User: Two neighbouring tryptophans on a helix stand out on the surface of Vsr, the bacterial DNA mismatch repair protein, and I have a small helical binder modelled against them. How does it hold on?
Target, Vsr: MSRQNSRDTAPEVAVRRLLYATGLRYRVNVPVPGMPRRTIDIVFPKAKIAVFLDGCFWHGCPEHATQPKANAEWWRAKLDKNIARDQETTEHLREAGWMVLRYWEHEVPAAVAEDVRSTILRQRSGK
Binder, starting sequence: QSKYTKGLTLQEILDMAQRYGHKFREHLETLREMKEVVKKGKASEADKEAAEMAIQMLEEMKEKYQAYGAYASKEEKKKMKEDVKLLEELQ

Predicted complex (target, then binder):
Amino acid sequence: MSRQNSRDTAPEVAVRRLLYATGLRYRVNVPVPGMPRRTIDIVFPKAKIAVFLDGCFWHGCPEHATQPKANAEWWRAKLDKNIARDQETTEHLREAGWMVLRYWEHEVPAAVAEDVRSTILRQRSGK
Amino acid sequence: QSKYTKGLTLQEILDMAQRYGHKFREHLETLREMKEVVKKGKASEADKEAAEMAIQMLEEMKEKYQAYGAYASKEEKKKMKEDVKLLEELQ
């Protein structure tokens, strides 16, 4: 029986495993305070850091989102609305004292995890 | 047994089931809105193509949702079956 290759692991799990291995502890799938129908993917409660992993198709990734054709006005408007909703969620959390980090699901998990880790460490050092 | 759950712990599977259930329901609502525009004859051909791509993306998400959700509680499985049925009804 061949061993599970880490390259085949879902990006979301890969990020979480890397963070856990560094000794960081977090919660997942946490409702946004004050916006309970919106969900934070990874939360560091003590540090007040919220991490979102955004799907490329639905959230307008510049590299992978289907760019609306000239006459796809409804789809363009809907993508713009989703982007605005993401910005609203981010602003809401920041106003409540949270640091908000957003990554695309296509980003390399090790790079995402290192950026999160370094952010937490900078915060802990009193910066 | 699934290619999606191989090598994952039970807790990881359950966390992913919650993640995909939430995301599936969120995007299902978007698809419902798109299909209403199409039914009313207000959608361009490009909007219809976007709707078909959205269906394809949700079908791929459904596979993951069902794979992870197979390990969830009876209550969560019931919700998942309802969610999947709604996608089928939109097609």
């Amino acid at each position: 029986m061949s061993r599970q290759n880490s390259r085949d692991t879902a990006p979301e799990v890969a990020v979480r495993r890397l963070l856990y291995a560094t000794g960081l502890r977090y919660r997942v799938n946490v409702p946004v305070p004050g916006m309970p129908r919106r969900t934070i993917d990874i939360v560091f409660p003590k540090a007040k850091i919220a991490v979102f992993l955004d799907g490329c198709f639905w959230h307008g990734c510049p590299e992978h989102a289907t760019q609306p054709k000239a006459n796809a006005e409804w789809w363009r408007a809907k993508l713009d609305k989703n982007i605005a909703r993401d910005q609203e969620t981010t602003e809401h959390l920041r106003e409540a004292g949270w640091m908000v980090l957003r990554y695309w699901e296509h980003e390399v998990p090790a790079a995402v995890a290192e950026d999160v880790r370094s952010t937490i460490l900078r915060q802990r050092s009193g910066k | 047994q699934s290619k999606y759950t191989k090598g994952l712990t039970l807790q990881e599977i359950l966390d992913m089931a919650q993640r995909y259930g939430h995301k599936f329901r969120e995007h299902l609502e978007t698809l419902r809105e798109m299909k209403e525009v199409v039914k009313k004859g207000k959608a361009s051909e490009a909007d219809k193509e976007a709707a078909e791509m959205a269906i394809q993306m949700l079908e791929e998400m459904k596979e993951k949702y069902q794979a992870y959700g197979a390990y969830a509680s009876k209550e969560e499985k019931k919700k998942m079956k309802e969610d999947v049925k709604l996608l089928e009804e939109l097609q």

Advisor: The tryptophans are target Trp74 and Trp75. The binder's first helix lays Met34 and Val37 against Trp74, and its second helix places Asp47 there, with side-chain hydrogen bonds to the backbone of both tryptophans. Further along, target Phe57 and Trp58 form another aromatic patch, while target Glu12, Arg16 and Arg17 make a charged one. Everything here, structures and binding effects alike, is a presumably reasonable guess from a structure prediction model, not a measured result.

User: Start with the charged patch. If I tried Met16 to Gln together with Glu59 to Met in the binder, what outcome for binding would you anticipate?

Advisor: An improvement, by prediction. Met16, on the first helix, rests on target Glu12 and Val13. Gln16 keeps both contacts and adds hydrogen bonds to target Glu12 and Arg16, so a polar side chain probably suits this charged spot better. Residue 59 has no steady target contact before or after, though the paired mutations can't be scored separately. Both carry forward into the parent sequence.

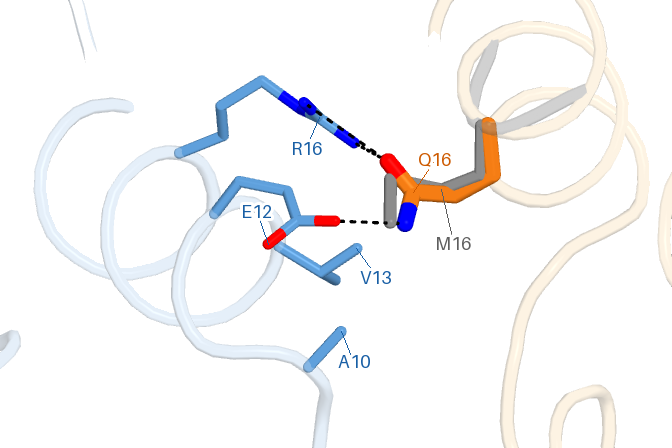
Met16 to Gln in the binder, old side chain gray and new one orange, with target Ala10, Glu12, Val13 and Arg16 in blue. These views use one predicted model apiece and draw its polar contacts as dashes; some don't hold up in repeat predictions, and the text doesn't count them.

User: Where does the mutant with Arg19 to Glu and Ala54 to Ser land relative to the parent sequence?

Advisor: Far below it, the model predicts. Arg19, on the first helix, forms salt bridges with target Glu12, Asp41 and Glu105. Glu19 finds target Arg16 instead, but sits close to Glu12 and Asp41, and that repulsion between like charges is a likely cause. On the second helix, Ser54 stays against target Trp58 but loses Phe57, so it may contribute too. The parent is unchanged.

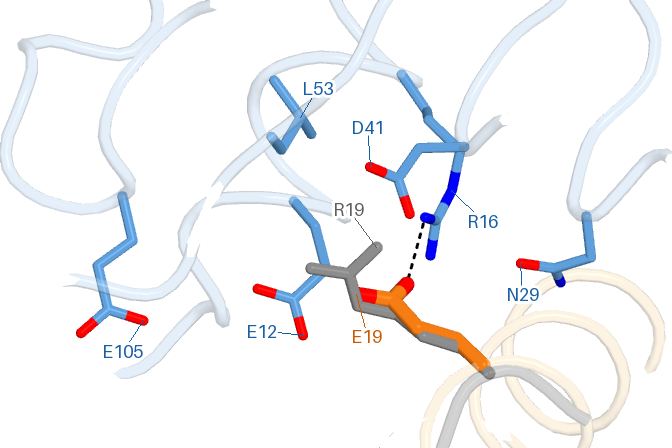
Arg19 to Glu in the binder, with target Glu12, Arg16, Asn29, Asp41, Leu53 and Glu105.

User: Should I prioritize Glu12 to Lys with Asp47 to Asn when choosing which binders to make?

Advisor: No, deprioritize it; predicted binding falls sharply. The binder's Glu12, at the start of the first helix, pairs with target Arg17, and Lys12 would bring a positive charge to a positive partner. Asp47 holds the backbone of target Trp74 and Trp75 and also touches Ala72. The model finds no reliable placement for this mutant, so its new contacts can't be read, nor the blame divided. Neither mutation is kept.

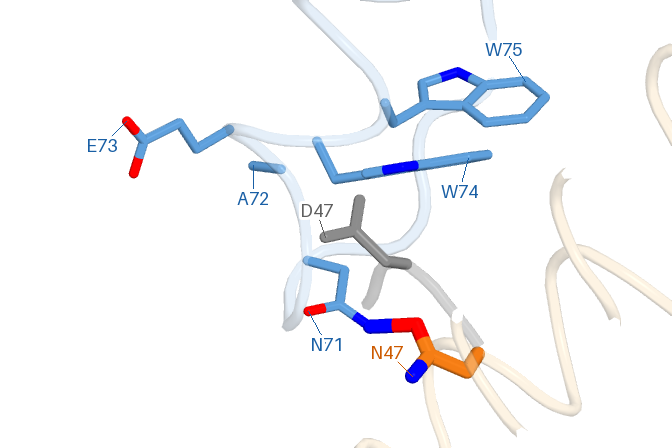
Asp47 to Asn in the binder, with target Asn71, Ala72, Glu73, Trp74 and Trp75.

User: What is the expected affinity change if Glu12 becomes Tyr and Gln18 becomes Ser?

Advisor: A decrease, by prediction. Tyr12 gives up the salt bridge with target Arg17 and only grazes target Glu12 and Tyr26. Ser18, midway along the first helix, still hydrogen-bonds to target Asn29 but no longer rests against it. Nearby, Gly7 loses its backbone hydrogen bond to Arg17. An uncharged ring can't replace the acid's pairing with arginine, which may explain part of the drop. The parent sequence stays.

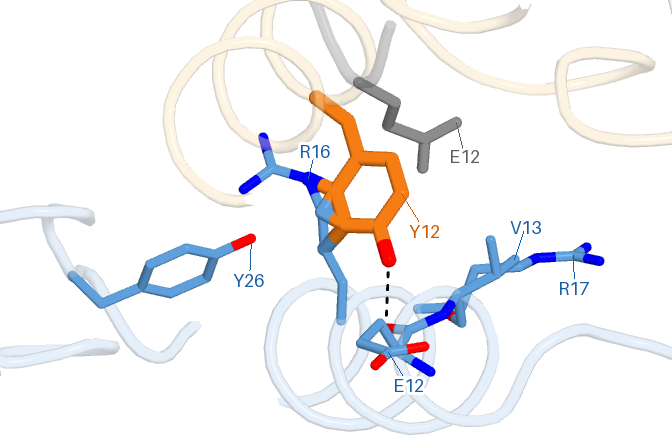
Glu12 to Tyr in the binder, with target Glu12, Val13, Arg16, Arg17 and Tyr26.

User: Could His27 to Trp plus Asp47 to Tyr boost the binder's hold on the target?

Advisor: No, the model predicts weaker binding, and by a lot. Trp27, on the first helix, keeps His27's contact with target Trp58 and adds Lys78. Tyr47 still lies against target Trp74 but loses Ala72 and the hydrogen bonds to the tryptophans' backbone. The whole binder also shifts in the model. Extra aromatic surface apparently doesn't make up for the lost polar anchor, though the two mutations aren't separated. Both are dropped.

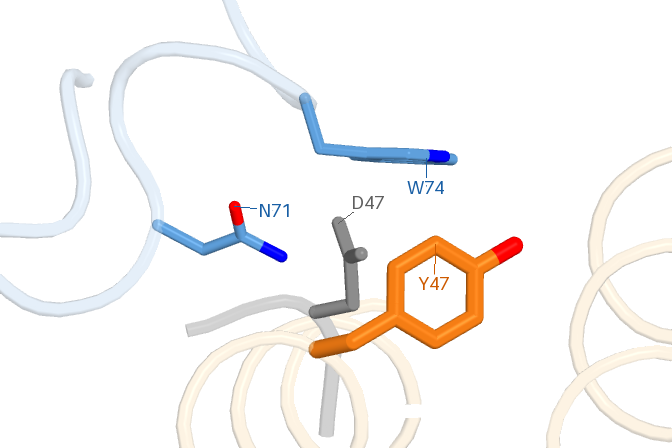
Asp47 to Tyr in the binder, with target Asn71 and Trp74.

User: If I tried Lys3 to Trp and Arg19 to Gln, what outcome would you anticipate?

Advisor: A steep decline, by prediction. Lys3 lies in the loop before the first helix and has no steady target contact. Gln19 is neutral, so it can't form Arg19's salt bridges with target Glu12, Asp41 and Glu105. Yet the model settles on no dependable pose, so the contacts can't show whether that loss, the new Trp3 or both are responsible. The parent sequence stands.

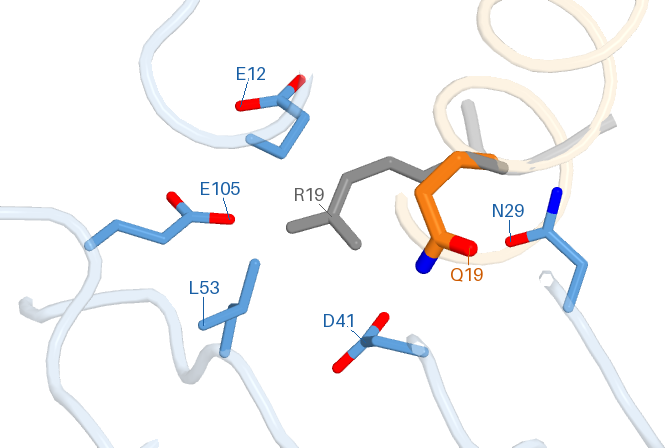
Arg19 to Gln in the binder, with target Glu12, Asn29, Asp41, Leu53 and Glu105.

User: Where does a mutant with Phe24 to Leu and Met61 to Glu land relative to the parent sequence?

Advisor: Above it, the model predicts. Residue 24, on the first helix, has no steady target contact in either form. Near the end of the second helix, Met61 only brushes target Trp58, whereas Glu61 hydrogen-bonds to it; a polar group that can engage the tryptophan is a plausible gain. Lys23 also picks up a salt bridge with target Glu105, while Tyr20 loses a hydrogen bond to target Glu12. Both mutations join the parent, with credit unassigned.

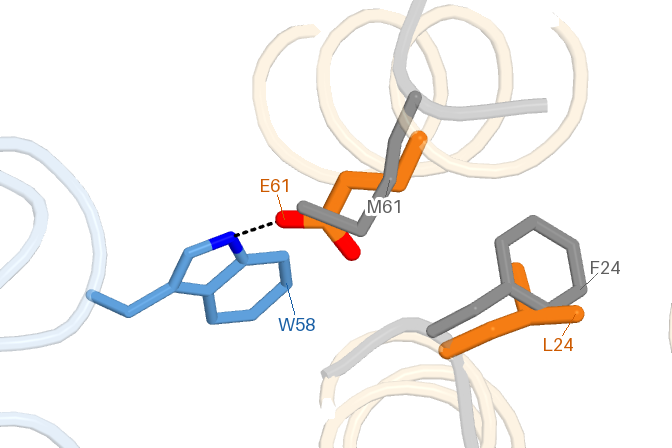
Met61 to Glu and Phe24 to Leu in the binder, with target Trp58.

User: Should I prioritize Leu8 to Gln with Ser44 to Ala?

Advisor: No, deprioritize it; binding is predicted to fall. Residue 8, in the first loop, touches target Val13 and Arg17 only lightly either way. Ser44, in the loop between the helices, hydrogen-bonds to the backbone of target Asn71; Ala44 still touches Asn71 but has no polar group to make that bond, a likely cost. Thr30 also loses its contacts with target Trp58 and Trp74 and its hydrogen bond to Lys78. Neither mutation is kept.

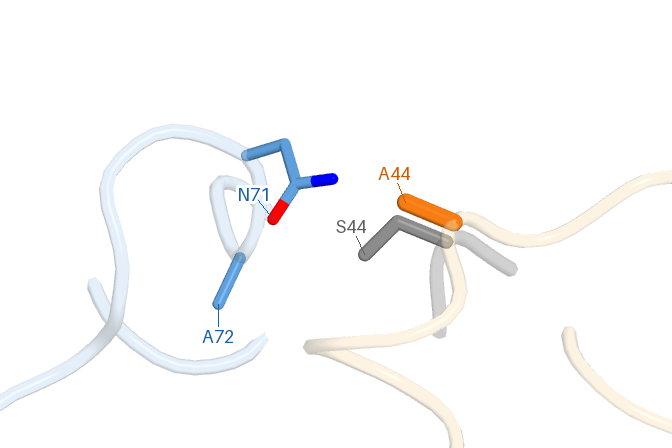
Ser44 to Ala in the binder, with target Asn71 and Ala72.

User: What is the expected affinity change for Ala51 to Ile with Met57 to Lys?

Advisor: An increase, by prediction. Both sit on the second helix. Ala51 has no steady target contact, while Ile51 reaches target Trp74, so added greasy surface there probably helps. Lys57 stays against target Phe57 and Trp58, just as Met57 does. Some contacts elsewhere come and go: Gln18 regains target Asn29, and His27 loses a hydrogen bond to Trp58. Both mutations enter the parent sequence, though their separate shares are unknown.

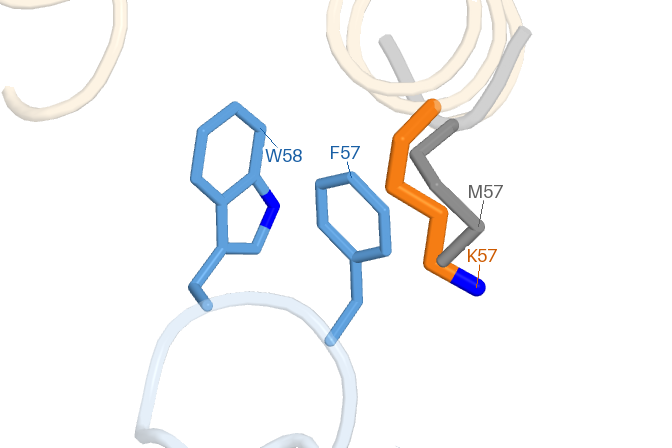
Met57 to Lys in the binder, with target Phe57 and Trp58.

User: Could Gln16 to Ile plus Ala50 to Val boost binding?

Advisor: No, binding is predicted to drop, and by a wide margin. Ile16 keeps target Val13 but loses the hydrogen bonds to target Glu12 and Arg16, which a hydrocarbon side chain can't make; that is the clearest candidate cause. On the second helix, Val50 still touches target Trp75 as Ala50 does, though neighbouring Ala54 loses that tryptophan. The parent keeps Gln16 and Ala50.

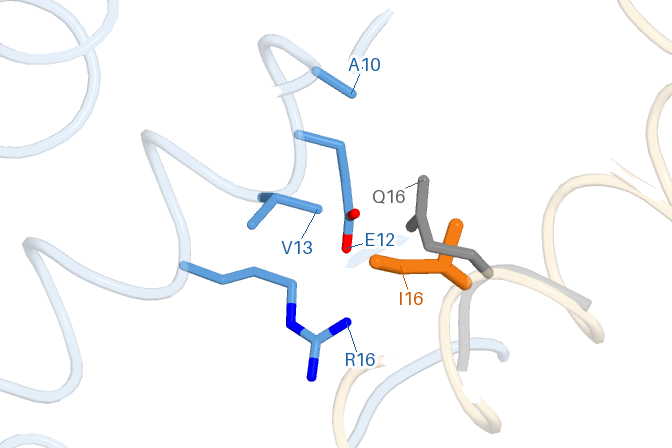
Gln16 to Ile in the binder, with target Ala10, Glu12, Val13 and Arg16.

User: If I tried Ala54 to Val and Glu61 to Tyr, what would you anticipate?

Advisor: A decline, by prediction. On the second helix, Val54 touches the same target residues as Ala54: Phe57, Trp58 and Trp75. Tyr61 keeps the hydrogen bond to Trp58 and even lies against it. The one listed loss is Thr30's hydrogen bond to target Lys78. The contacts don't really explain the drop. The parent sequence is unchanged.

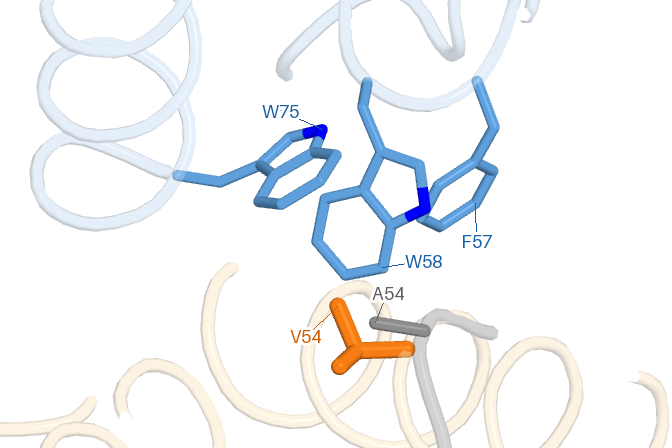
Ala54 to Val in the binder, with target Phe57, Trp58 and Trp75.

User: Where does the mutant with Ser44 to Asn and Ile51 to Val land?

Advisor: Below the parent, the model predicts. Asn44 retains the hydrogen bond to the backbone of target Asn71. Val51, however, has no steady contact with target Trp74, where Ile51 does. Valine is smaller, so lost greasy contact is a reasonable suspect, but Asn44 can't be cleared. Ser44 and Ile51 remain.

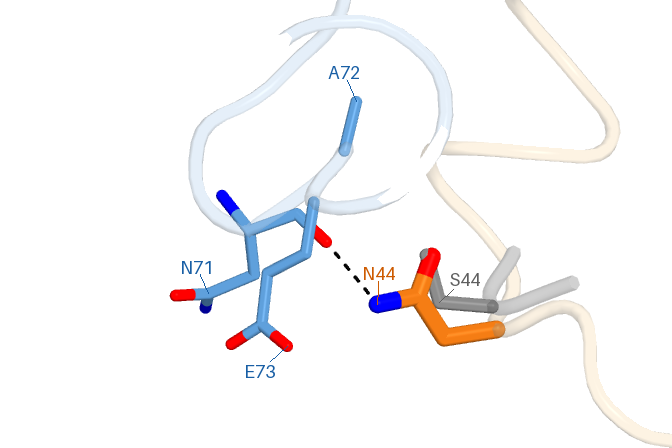
Ser44 to Asn in the binder, with target Asn71, Ala72 and Glu73.

User: Should I prioritize Arg19 to Asp with Glu26 to Gln?

Advisor: No, deprioritize it; predicted binding falls. Asp19 pairs with target Arg16 and hydrogen-bonds to Asn29, but it lies near target Glu12 and Asp41, where its negative charge is probably unwelcome. Further along the first helix, Gln26 swaps a salt bridge with target Arg85 for light contact with Arg85 and His59. Either change could matter, and neither is carried forward.

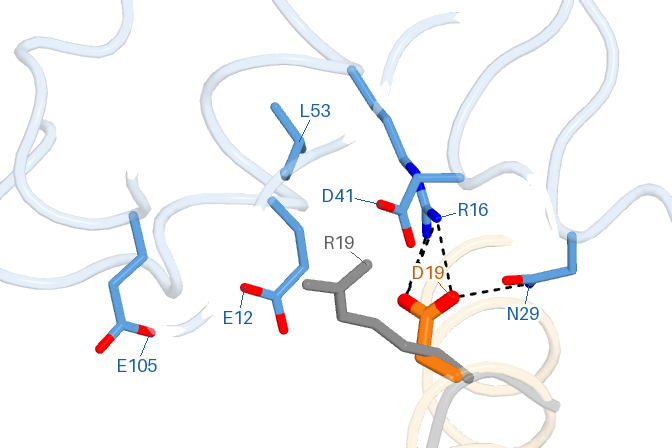
Arg19 to Asp in the binder, with target Glu12, Arg16, Asn29, Asp41, Leu53 and Glu105.

User: What is the expected affinity change for Leu8 to Phe with Glu33 to Asp?

Advisor: A decrease, by prediction. Phe8 gains ground, resting on target Ala10, Val13 and Arg17. On the first helix, though, Glu33 spans target Trp74 and Lys78, and Asp33 loses the Lys78 salt bridge and merely grazes Trp74. The shorter acid may simply not reach. Lys23 also loses its salt bridge with target Glu105. The parent keeps Leu8 and Glu33.

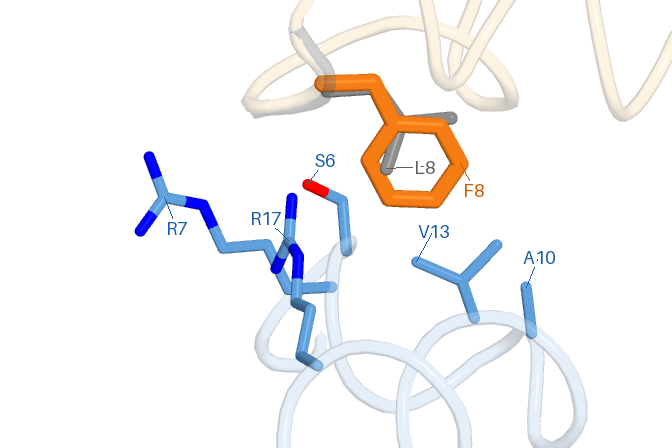
Leu8 to Phe in the binder, with target Ser6, Arg7, Ala10, Val13 and Arg17.

User: Could Asp47 to Glu plus Ala54 to Val boost the binder's hold?

Advisor: No, the model expects weaker binding. Glu47 still lies against target Trp74 but loses Ala72 and the hydrogen bonds to the backbone of Glu73, Trp74 and Trp75. The charge is the same, so the acid's extra length is probably what fits poorly. Val54 keeps Ala54's contacts, yet it can't be ruled out as a contributor. Both mutations are set aside.

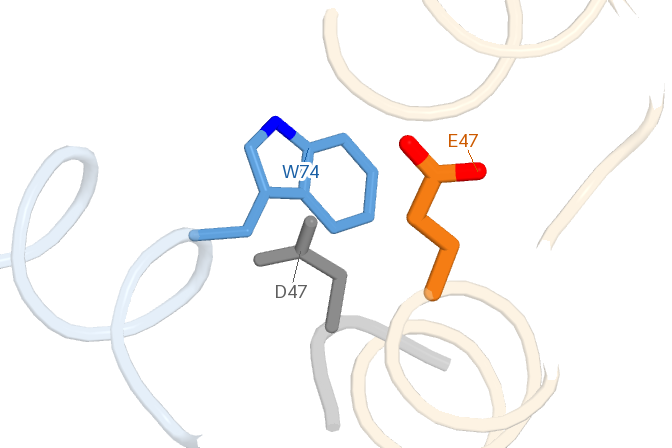
Asp47 to Glu in the binder, with target Trp74.

User: If I tried Leu8 to Ala and Lys23 to Asn, what would you anticipate?

Advisor: A decline, by prediction. Ala8 keeps only a faint touch on target Arg17, losing Val13. On the first helix, Lys23 forms a salt bridge with target Glu105, while neutral Asn23 has no steady contact, so the missing charge may be part of the cost. His27 gains a hydrogen bond to target Trp58, evidently not enough to compensate. The parent sequence stays.

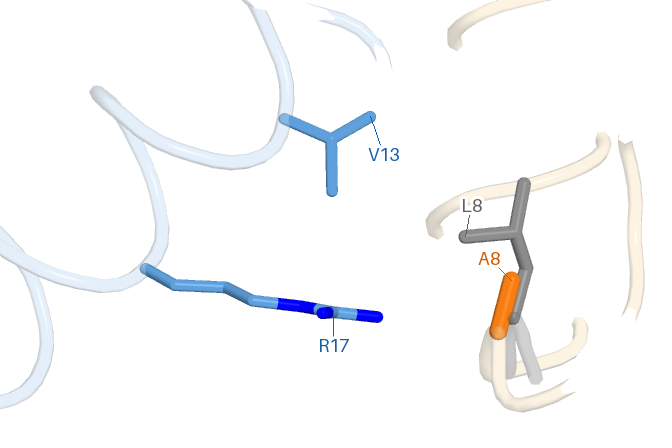
Leu8 to Ala in the binder, with target Val13 and Arg17.

User: Where does the mutant with Arg19 to Met and His22 to Asn land?

Advisor: About on par, the model predicts. Met19 still rests on target Glu12 but gives up the salt bridges with Glu12, Asp41 and Glu105. Asn22, also on the first helix, touches target Thr39 more lightly than His22, and Lys23 loses Glu105. Those losses would suggest a drop, so the contacts don't explain the level result. It does hint that a neutral residue at 19 can be tolerated. With no gain, the parent keeps Arg19 and His22.

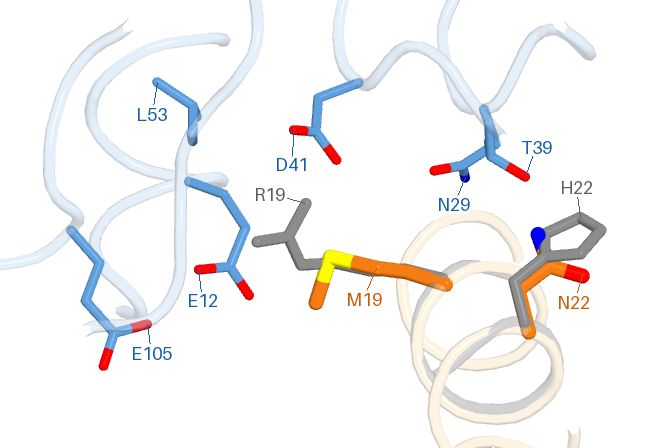
Arg19 to Met and His22 to Asn in the binder, with target Glu12, Asn29, Thr39, Asp41, Leu53 and Glu105.

User: Should I prioritize Tyr20 to Arg with Ala54 to Val?

Advisor: No, deprioritize it; binding is predicted to fall. On the first helix, Tyr20 brushes target Glu12, and Arg20 brushes Glu105 instead. Val54 again matches Ala54's contacts. The visible losses are next door: Gln16 loses its hydrogen bond to target Arg16, and Arg19 its salt bridge with Glu12. A disturbed charged patch is a possible reason, but which mutation causes it is unclear. Neither is adopted.

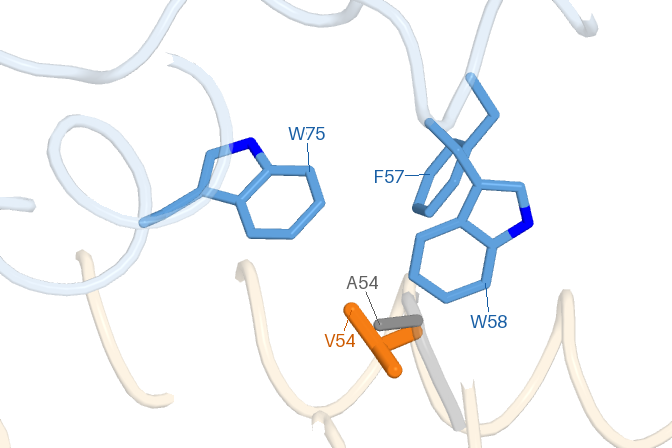
Ala54 to Val in the binder, with target Phe57, Trp58 and Trp75.

User: What is the expected affinity change for Gln16 to Ala with Ala46 to Met?

Advisor: A decrease, by prediction. Ala16 merely grazes target Glu12, losing Val13 and the hydrogen bonds to Glu12 and Arg16; it is too small and nonpolar to replace them, a likely cost. At the start of the second helix, Met46 stays against target Asn71 and Ala72 but leaves Lys69. The parent retains Gln16 and Ala46.

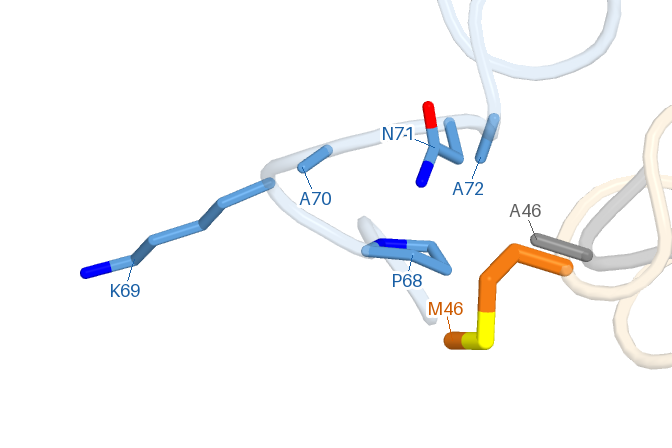
Ala46 to Met in the binder, with target Pro68, Lys69, Ala70, Asn71 and Ala72.

User: Which sequence is the best overall, then?

Advisor: The parent sequence as it now stands, carrying Met16 to Gln, Glu59 to Met, Phe24 to Leu, Met61 to Glu, Ala51 to Ile and Met57 to Lys. It is predicted to bind far better than the starting sequence, and the model is confident of its interface.
Best binder sequence: QSKYTKGLTLQEILDQAQRYGHKLREHLETLREMKEVVKKGKASEADKEAIEMAIQKLMEEKEKYQAYGAYASKEEKKKMKEDVKLLEELQ

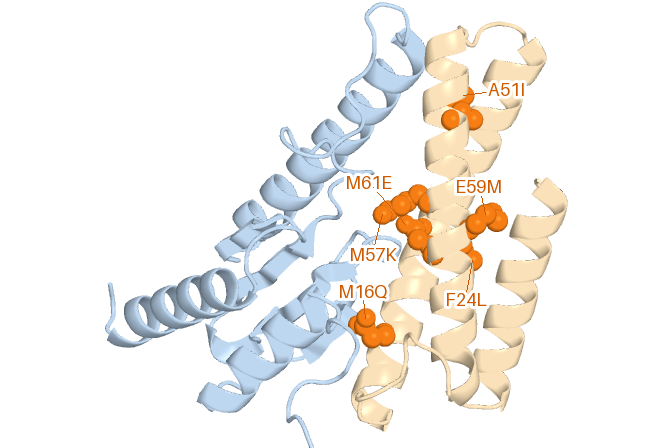
The whole modelled complex, target pale blue and binder pale orange, with side chains that differ from the starting sequence as orange spheres.

User: What does this target want from a binder?

Advisor: Around the paired tryptophans, the predictions favor a short acid at position 47, where Asp holds the backbone beside target Trp74. Asn, Tyr and Glu all come out worse there, each alongside another mutation. Ile51 adds greasy contact with Trp74, and Val at 51 appears in a weaker mutant. Met34 and Val37 also lie on Trp74, but no replacements are tested.

At the charged patch, the predictions favor Gln16, which can hydrogen-bond to target Glu12 and Arg16; Met, Ile and Ala all look inferior in their pairings. Keep an acid at 12 for target Arg17, since Lys and Tyr both accompany losses. At 19, Arg suits the acidic surroundings and acids are best avoided. Positive charge may not be essential, given that Met holds level, although the Gln mutant falls sharply.

Along target Phe57 and Trp58, Lys57 and Glu61 belong to the best sequence, so polar side chains can work beside aromatics. Keep Ala54: Ser and Val appear only in weaker mutants, though never alone. Ser44 is also the safer choice, as Ala and Asn both accompany declines, even though Asn keeps the hydrogen bond. Glu33 and Lys23 look worth keeping for their salt bridges with target Lys78 and Glu105, on thinner evidence.

The broad lesson is to match charge and length first, and not to assume that more contact means stronger predicted binding. Because the mutations come in pairs, testing them singly would show which ones matter.